Changing a minibinder against a PKD domain-containing protein

The target was a PKD domain-containing protein from Nonomuraea zeae.

Target sequence: MCIRERISILAIDLSAGPGQSDAAGCYMPPVHFQTSVESSRQGVWVSYAWLVDGKSVSSGRSWVPEDEYTAFVTSGQYMLKAGHHTVTLRVTSPSATSKSLSFDVCALETW

Starting binder sequence: QPPEPVAAFRYKWDGEYYEMTIYSDGSFLKEEVPPDAKPPKKRISLEEALELNDDILKVRRKR

The predicted pose of the binder on its target:
């Protein structure tokens, strides 16, 4: 019987530009995502991709230190159209899993 | 070579005026500006900024 490695993705935190989410519940672009990935093993690389609305916008890997069980995962900043969006972190190694966050982006008023 | 500004666009939020500069490495700089500030040399519209961002993302989407 093989023991399978366990990977879990913590809640995705969204950071946004000025005019953070208000009572209207939208975020000012550009937006930035971050989370932690928990691993059953220490000293391993976590391979991942960030997807926005089902499209990969970046990929990379994060290190789980030999004396810890967590890797920090961050994204770049993204300009998104006003409206509803979904971000997904897809982990492909050491085990396959994903987690999503849905959010709304504010319309920008230009001058 | 350091990243260069390639475009800028302007927007308002909560009564304040902002200018966003897009750099050649895809990074953004947000600055609060006076409403009568001189336009940036490389000013683009919000639509153009969204299209430019999509182009940058296409380059970074390779698997």
């Amino acid at each position: 019987m093989c023991i399978r490695e366990r990977i879990s993705i913590l809640a995705i935190d969204l950071s946004a530009g000025p005019g953070q989410s208000d009572a209207a519940g939208c975020y000012m672009p550009p937006v930035h995502f971050q989370t932690s990935v928990e691993s059953s093993r220490q000293g391993v690389w976590v391979s991942y991709a960030w997807l926005v609305d089902g499209k990969s916008v970046s990929s990379g890997r994060s290190w789980v230190p030999e004396d810890e069980y967590t890797a920090f995962v961050t994204s770049g900043q993204y300009m998104l159209k006003a409206g509803h969006h979904t971000v997904t972190l897809r982990v492909t190694s050491p085990s396959a899993t994903s987690k999503s966050l849905s959010f709304d982006v504010c319309a920008l008023e230009t001058w | 070579q350091p990243p260069e500004p390639v475009a800028a666009f302007r927007y308002k939020w909560d009564g304040e005026y902002y200018e966003m500069t897009i750099y050649s490495d895809g990074s953004f700089l947000k600055e609060e500006v006076p409403p009568d500030a001189k336009p940036p040399k490389k000013r683009i519209s919000l639509e153009e900024a969204l299209e430019l961002n999509d182009d940058i993302l296409k380059v970074r989407r390779k698997r």

Every reported effect rests on a model's score for the interface, so structures and outcomes alike were computed, not measured.

The first mutant of the binder combined F9T, Y17E, F28N and R61E. On the target, Phe9 had rested against Met79, Tyr17 against Trp111, and Phe28 against Gln77 and Met79, while Arg61 lay near the like-charged Lys55. The mutant was inferior to its parent, the starting design, by the score. The model could not place it reliably, perhaps because three aromatic contacts had been traded for smaller polar groups at once.

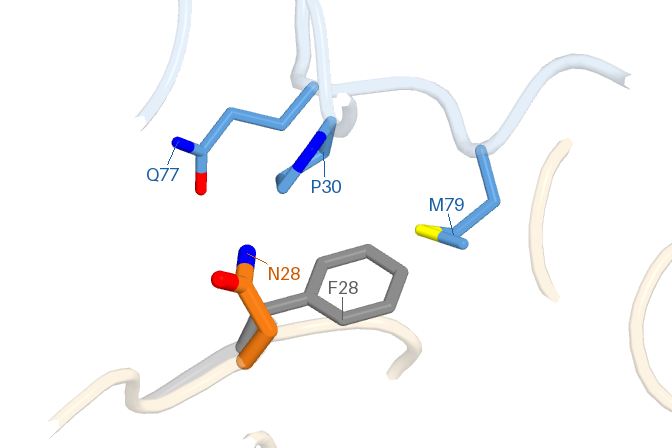
F28N laid onto the parent's pose near the target's Pro30, Gln77 and Met79, with the old side chain gray, the new one orange and target residues blue. In every panel, a dashed line is a polar contact in that particular model; the text goes by what most predictions agree on, which may be fewer bonds.

Next came K30G and R61K. Lys30, in the binder's third strand, had leaned on the target's Pro18, and Arg61, in the helix, sat near its Lys55. The pair was predicted to be neutral. Gly30 only grazed Pro18 and Lys61 made no lasting contact, while backbone hydrogen bonding to the target's Trp111 moved from Pro35 to Arg10 and Tyr11. A long side chain at 30 seemed dispensable.

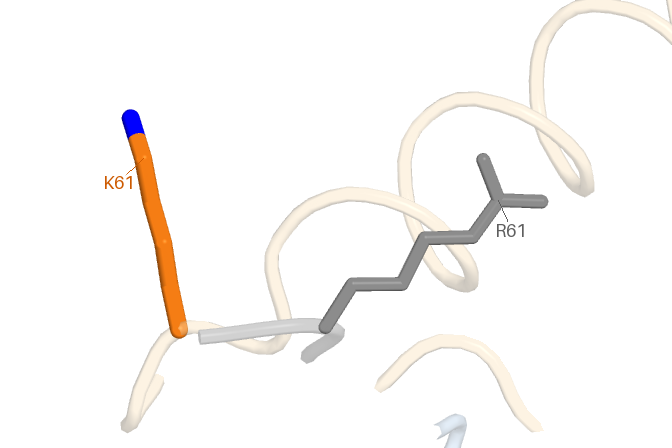
R61K, with the old binder laid onto the new pose and no target residue close enough to draw.

L57G and R63I altered the binder's far end, where Leu57 had touched the target's Val57 and Tyr78 and Arg63 had no regular partner. Predicted affinity was essentially unchanged. Gly57 just brushed Tyr78 and Ile63 stayed free, suggesting that this end of the helix contributed little.

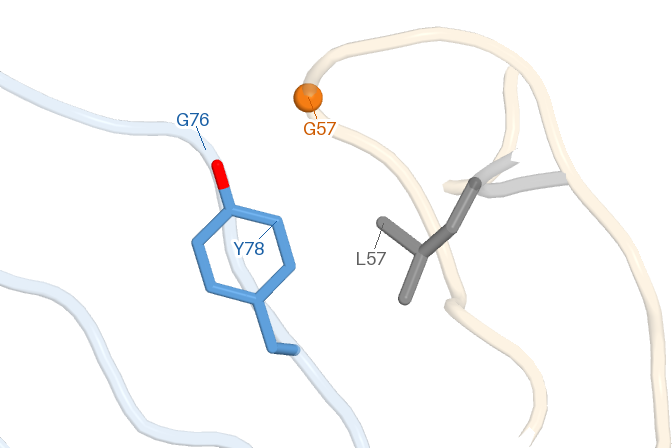
L57G beside the target's Gly76 and Tyr78, with the old binder laid onto the new pose.

R63I returned alongside Y17P, F28Q and L46F. Tyr17 had contacted the target's Trp111, Phe28 its Gln77 and Met79, and the helical Leu46 its Leu108. Predicted affinity decreased, and the binding mode became uncertain. Proline lacks the amide hydrogen that strand pairing uses, glutamine is polar, and phenylalanine needs more room than leucine, so any of the three could have been responsible.

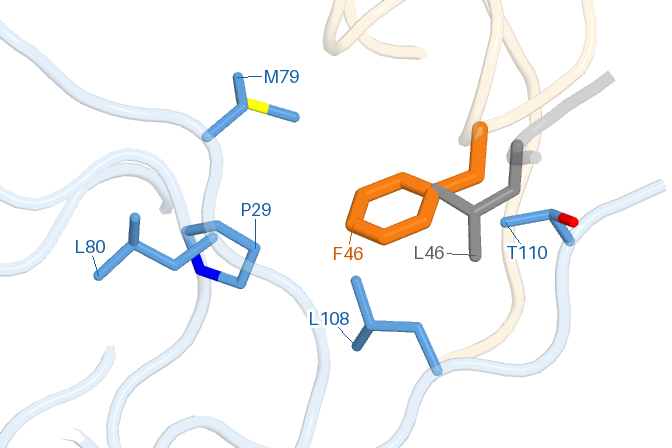
L46F with the target's Pro29, Met79, Leu80, Leu108 and Thr110.

The following mutant carried K30L, R43Q, R60N and R63Q. Lys30 had met the target's Pro18, and Arg43, in a loop, had hydrogen bonded to the backbone of its Trp111; the other two had no steady partners. The score was about level with the parent's. Leu30 settled against the target's Gly17, and Gln43 kept only a glancing contact with Trp111, which bonded to the binder's Tyr11 instead of Pro35. The arginine's hydrogen bond was apparently expendable.

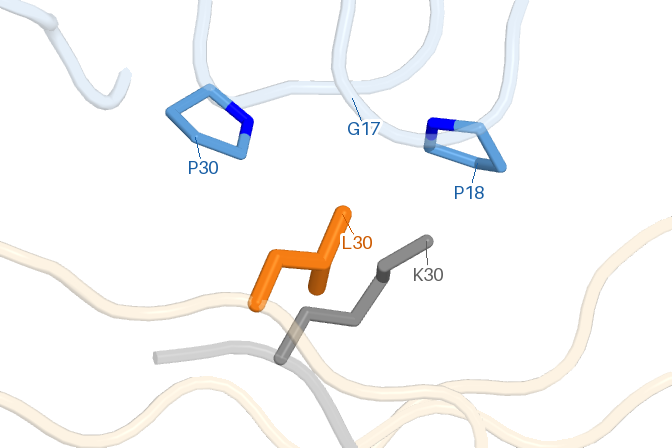
K30L with the target's Gly17, Pro18 and Pro30.

F28Y and R43K were conservative changes to the ring lying on the target's Gln77 and Met79 and to the arginine bonded to its Trp111. They were predicted to be neutral. Tyr28 kept both contacts and also reached the target's Pro30, and Lys43 preserved the hydrogen bond, as might be expected of such similar side chains.

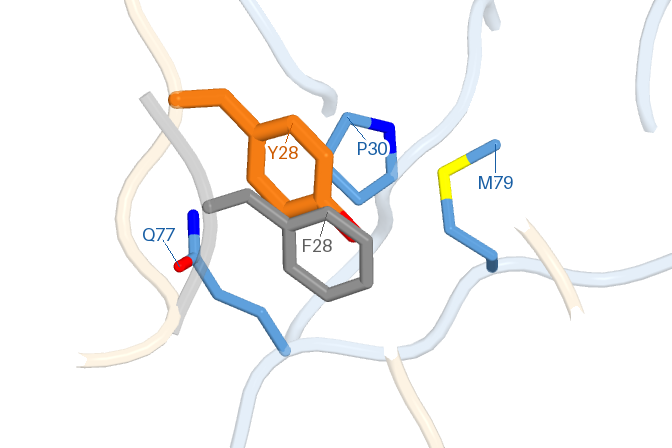
F28Y with the target's Pro30, Gln77 and Met79.

K12E and L46E introduced two acids. Lys12, in the first strand, had paired backbone to backbone with the target's Glu109, formed a salt bridge with it and lain against Trp111; Leu46 had covered the target's Leu108. The combination was predicted to be deleterious, and no dependable complex emerged. Glu12 would face a like charge and Glu46 would press a charge against a leucine, both plausible costs.

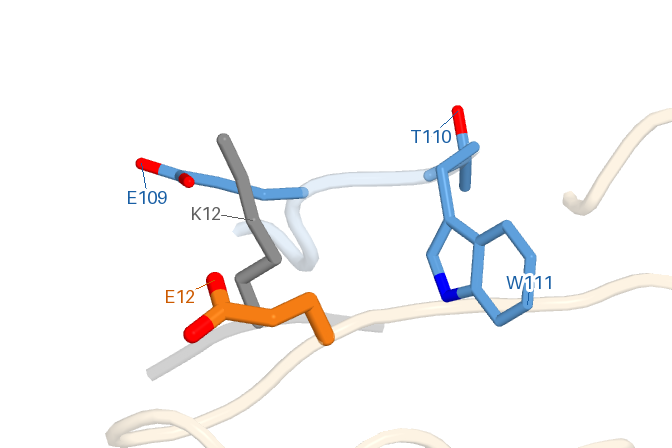
K12E with the target's Glu109, Thr110 and Trp111.

Another mutant joined F9W, K12M, N53R and R63E. Phe9 had touched the target's Met79, the helical Asn53 had hydrogen bonded to that residue's backbone, Lys12 had bridged to the target's Glu109, and Arg63 was free. This one was inferior by the score, with its placement unresolved. Methionine cannot form the salt bridge, and two larger side chains may have crowded Met79.

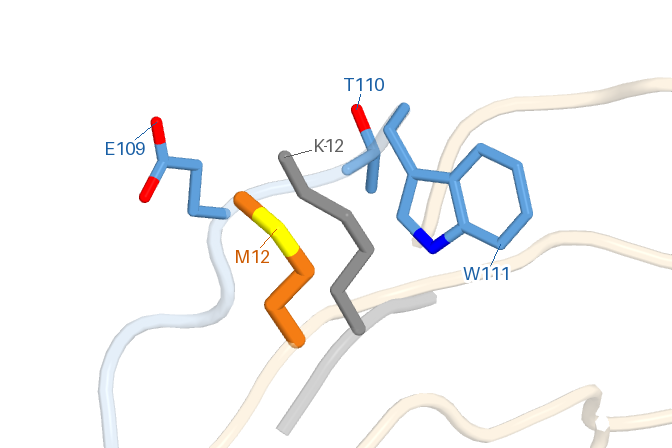
K12M with the target's Glu109, Thr110 and Trp111.

R10F and N53I made two polar positions hydrophobic. Arg10 had lain along the target's Trp111, and Asn53 had bonded to the backbone of its Met79. Predicted affinity decreased, and the model found no trustworthy arrangement. Isoleucine has no side-chain amide to offer a backbone, a possible reason, although this pair could not separate the two changes.

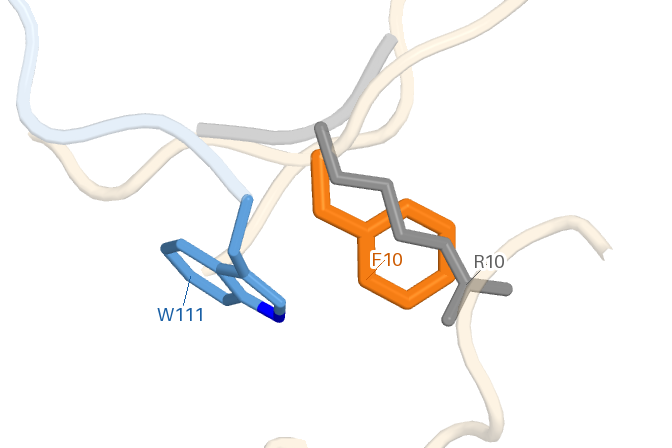
R10F beside the target's Trp111.

Y17H and L50Y followed. Tyr17, in the second strand, had touched the target's Trp111, and Leu50, in the helix, its Met79, Leu80 and Lys81. The mutant was superior by the score and became the parent. His17 and Tyr50 kept the same partners, so the contacts alone did not explain the gain. Tyrosine's broad ring may have covered that stretch more fully, but histidine could also have helped.

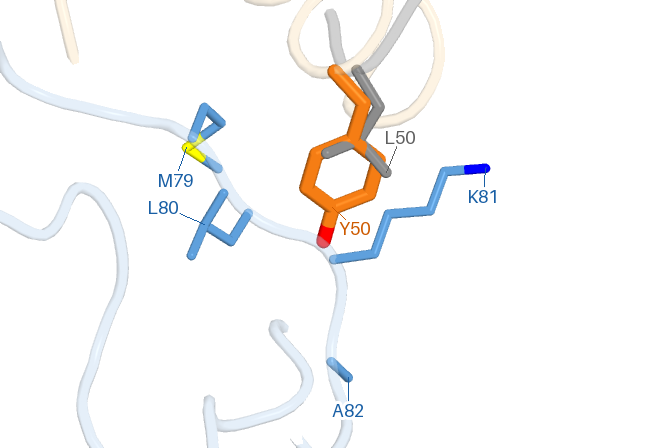
L50Y with the target's Met79, Leu80, Lys81 and Ala82.

R10D and K12D reversed two charges in the first strand, where Arg10 had met the target's Trp111 and Lys12 both Trp111 and Glu109. Predicted affinity decreased sharply, leaving no credible docking geometry. Aspartate is short, poorly suited to strands and repelled by glutamate, so the packing, the strand pairing and the salt bridge may all have suffered.

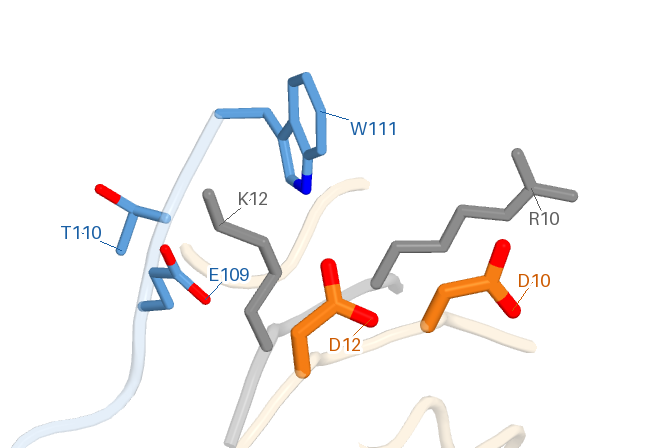
K12D and R10D with the target's Glu109, Thr110 and Trp111.

The next mutant held V6K, K30N, K41R and Y50L. Val6 and Lys41 had no lasting target contacts, Lys30 touched the target's Pro18, and Tyr50 covered its Met79 through Lys81. The set was predicted to be strongly deleterious, and its position on the target was unclear. Restoring leucine may have undone the earlier gain, but the starting design had docked with leucine there, so another change, perhaps lysine disturbing the first strand, probably contributed.

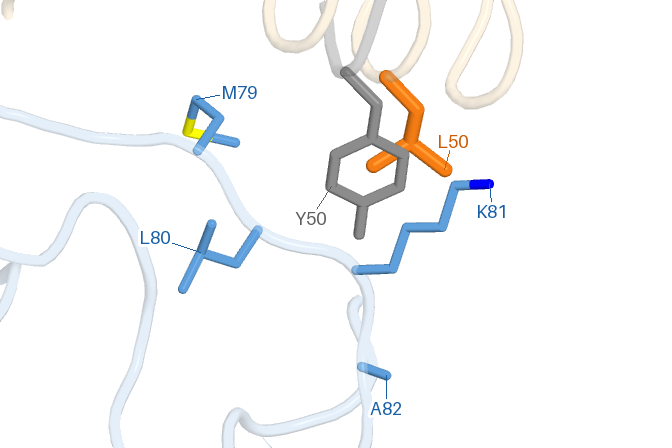
Y50L with the target's Met79, Leu80, Lys81 and Ala82.

F28Y was then paired with L57I. In this parent, Phe28 touched the target's Pro30, Gln77 and Met79, and Leu57 its Val57 and Tyr78. Predicted affinity hardly moved, and the parent was kept. The binder did shift, however: Ile57 paired with the backbone of Met79, Tyr28 only skimmed Pro30 and Gln77, and contacts with the target's Pro18 and Met28 were lost. Gains along the helix may have offset losses along the strands.

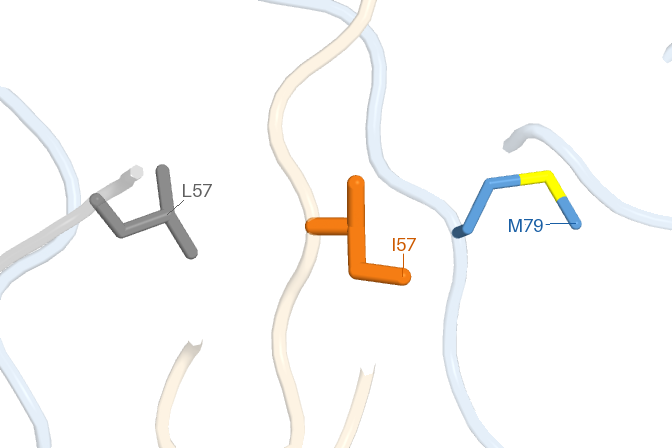
L57I beside the target's Met79, with the old binder laid onto the new pose.

F28I, K30T, K41R and L57M came together. Phe28 had sat on the target's Pro30, Gln77 and Met79, Lys30 on its Pro18, and Leu57 on its Val57 and Tyr78; Lys41 had no partner. Predicted affinity increased, and all four were carried forward. Ile28 kept its neighbors and added a backbone hydrogen bond to Gln77, Thr30 stayed on Pro18, and Met57 retained Tyr78. The binder's Arg10 also paired with the backbone of the target's Trp111. Isoleucine and threonine both favor strands and may have steadied the sheet, though neither was tested alone.

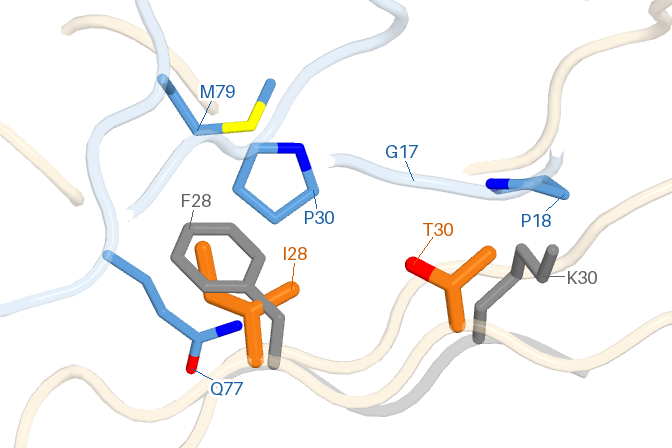
F28I and K30T with the target's Gly17, Pro18, Pro30, Gln77 and Met79.

A7G and P34A trimmed two residues. Ala7, in the first strand, had no regular target contact, and Pro34, in a loop, only brushed the target's Trp111. The pair was predicted to be beneficial, giving a new parent. Neither position gained a partner, but a salt bridge appeared between the binder's Glu47 and the target's Lys81. The effect was presumably indirect, perhaps a small adjustment of the fold.

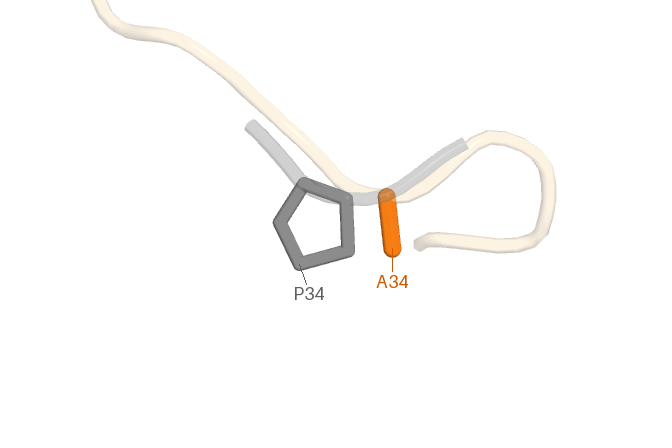
P34A, with no target residue close enough to draw.

W13F, I28H, T30I and N53D were tried on that parent. Trp13 had touched the target's Gly19 and Met28, Ile28 its Pro30, Gln77 and Met79, and Thr30 its Pro18. Asn53 had bonded to the backbones of Gln77 and Met79. The mutant was far inferior by the score. Phe13 and Ile30 kept their partners, but His28 lost Met79, and Asp53 lost the bond to Gln77 and a contact with the target's Tyr78. Weaker coverage of this segment was a likely cause, since histidine is more polar than isoleucine and aspartate lacks asparagine's donor group.

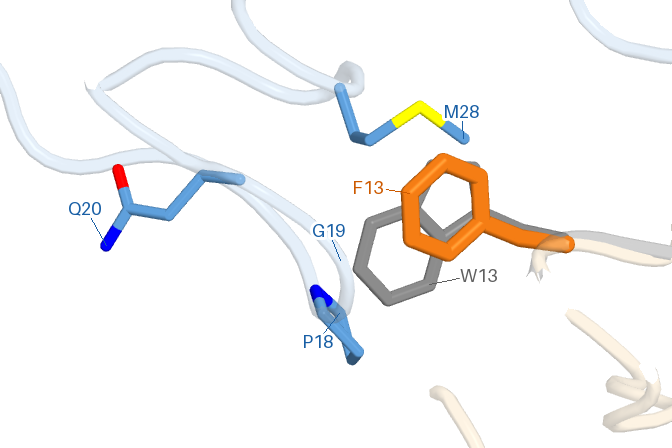
W13F with the target's Pro18, Gly19, Gln20 and Met28.

E16K and K38P changed a second-strand residue and a loop residue, neither in steady contact with the target. The result was predicted to be neutral. Lys16 and Pro38 likewise found no partners, which probably explained why a charge reversal and a proline were tolerated.

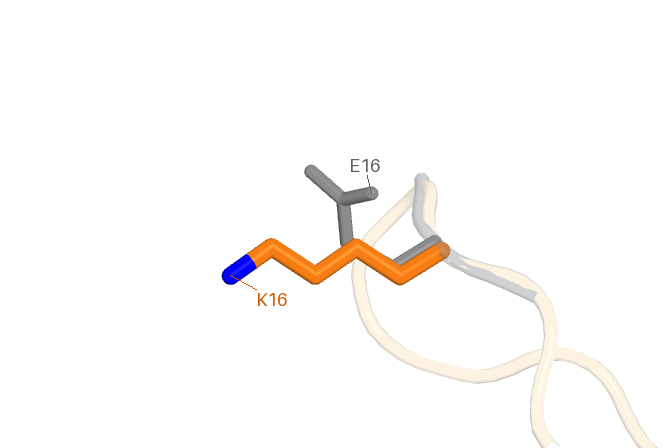
E16K, with no target residue near enough to be shown.

W13F reappeared with Y18V. Trp13 had rested on the target's Gly19 and Met28, and Tyr18 on its Pro18. Predicted affinity decreased. Phe13 again kept both neighbors, but Val18 scarcely reached Pro18, and the salt bridge from the binder's Lys12 to the target's Glu109 disappeared. Shrinking two aromatic side chains probably left this surface less well covered.

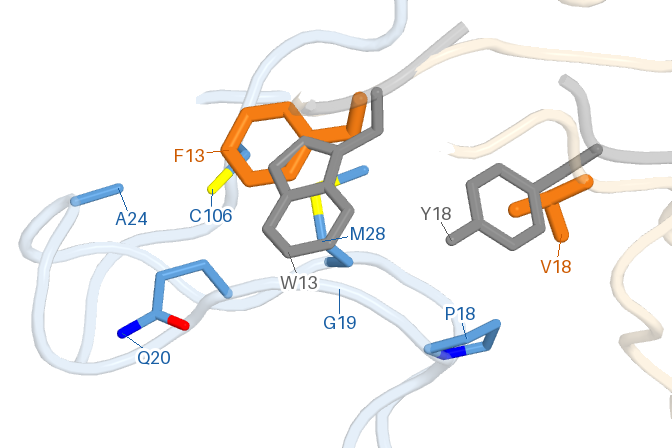
W13F and Y18V with the target's Pro18, Gly19, Gln20, Ala24, Met28 and Cys106.

R10F was also combined with R63T. Arg10 now both lay against the target's Trp111 and paired with its backbone, while Arg63 remained free. The mutant matched the parent by the score and was not adopted. Phe10 preserved both interactions, and the binder's Phe9 and Tyr11 picked up the target's Thr110. Position 10 evidently needed no charge here, which pointed to N53I as the earlier problem, though on a different parent.

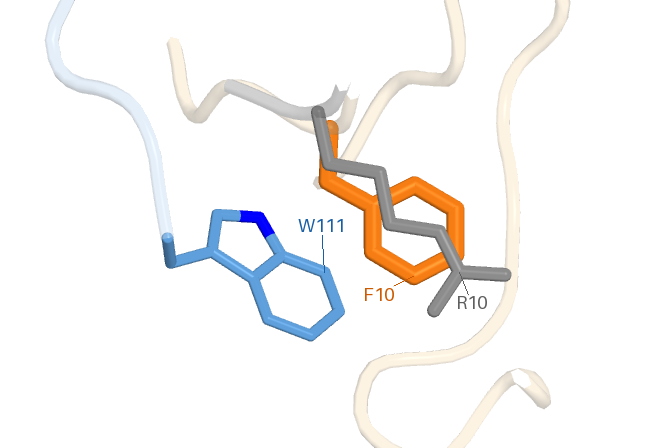
R10F next to the target's Trp111.

The best design overall carried A7G, Y17H, F28I, K30T, P34A, K41R, L50Y and L57M. It was far superior to the start by the score, and its interface was predicted with confidence.

Final binder sequence: QPPEPVGAFRYKWDGEHYEMTIYSDGSILTEEVAPDAKPPRKRISLEEAYELNDDIMKVRRKR

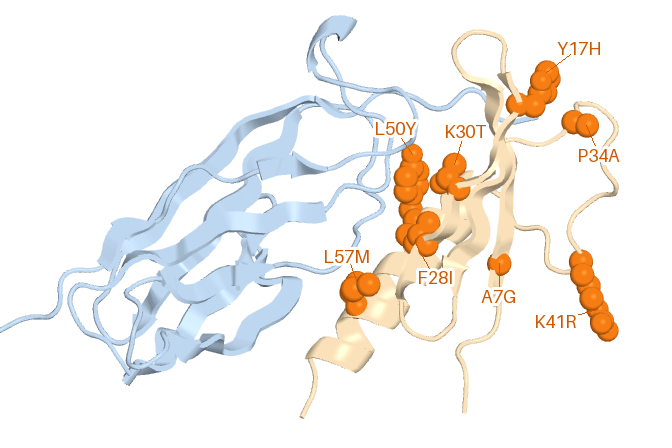
The whole final complex, with the target pale blue, the binder pale orange and side chains that differ from the start as orange spheres.

The predictions favored a binder whose first strand paired with the target's Glu109 through Trp111. That meant lysine at 12 to meet Glu109, and arginine or phenylalanine at 10 and a ring such as histidine at 17 against Trp111. Phe9, Tyr11 and Leu46 supplied nonpolar cover for the target's Leu108, while the large aromatics Trp13 and Tyr18 covered its Pro18, Gly19 and Met28.

Along the target's Gln77 through Lys81, the predictions favored a hydrophobic residue such as isoleucine at binder position 28, tyrosine at 50 and asparagine at 53 for backbone hydrogen bonds, with Glu47 facing Lys81. Positions 30, 43, 57 and 63 tolerated variety. The changes to avoid, inferred from combined mutants, were acids at 10, 12 or 46, asparagine, glutamine or histidine at 28, smaller side chains at 13 and 18, and any of the tested replacements for Asn53.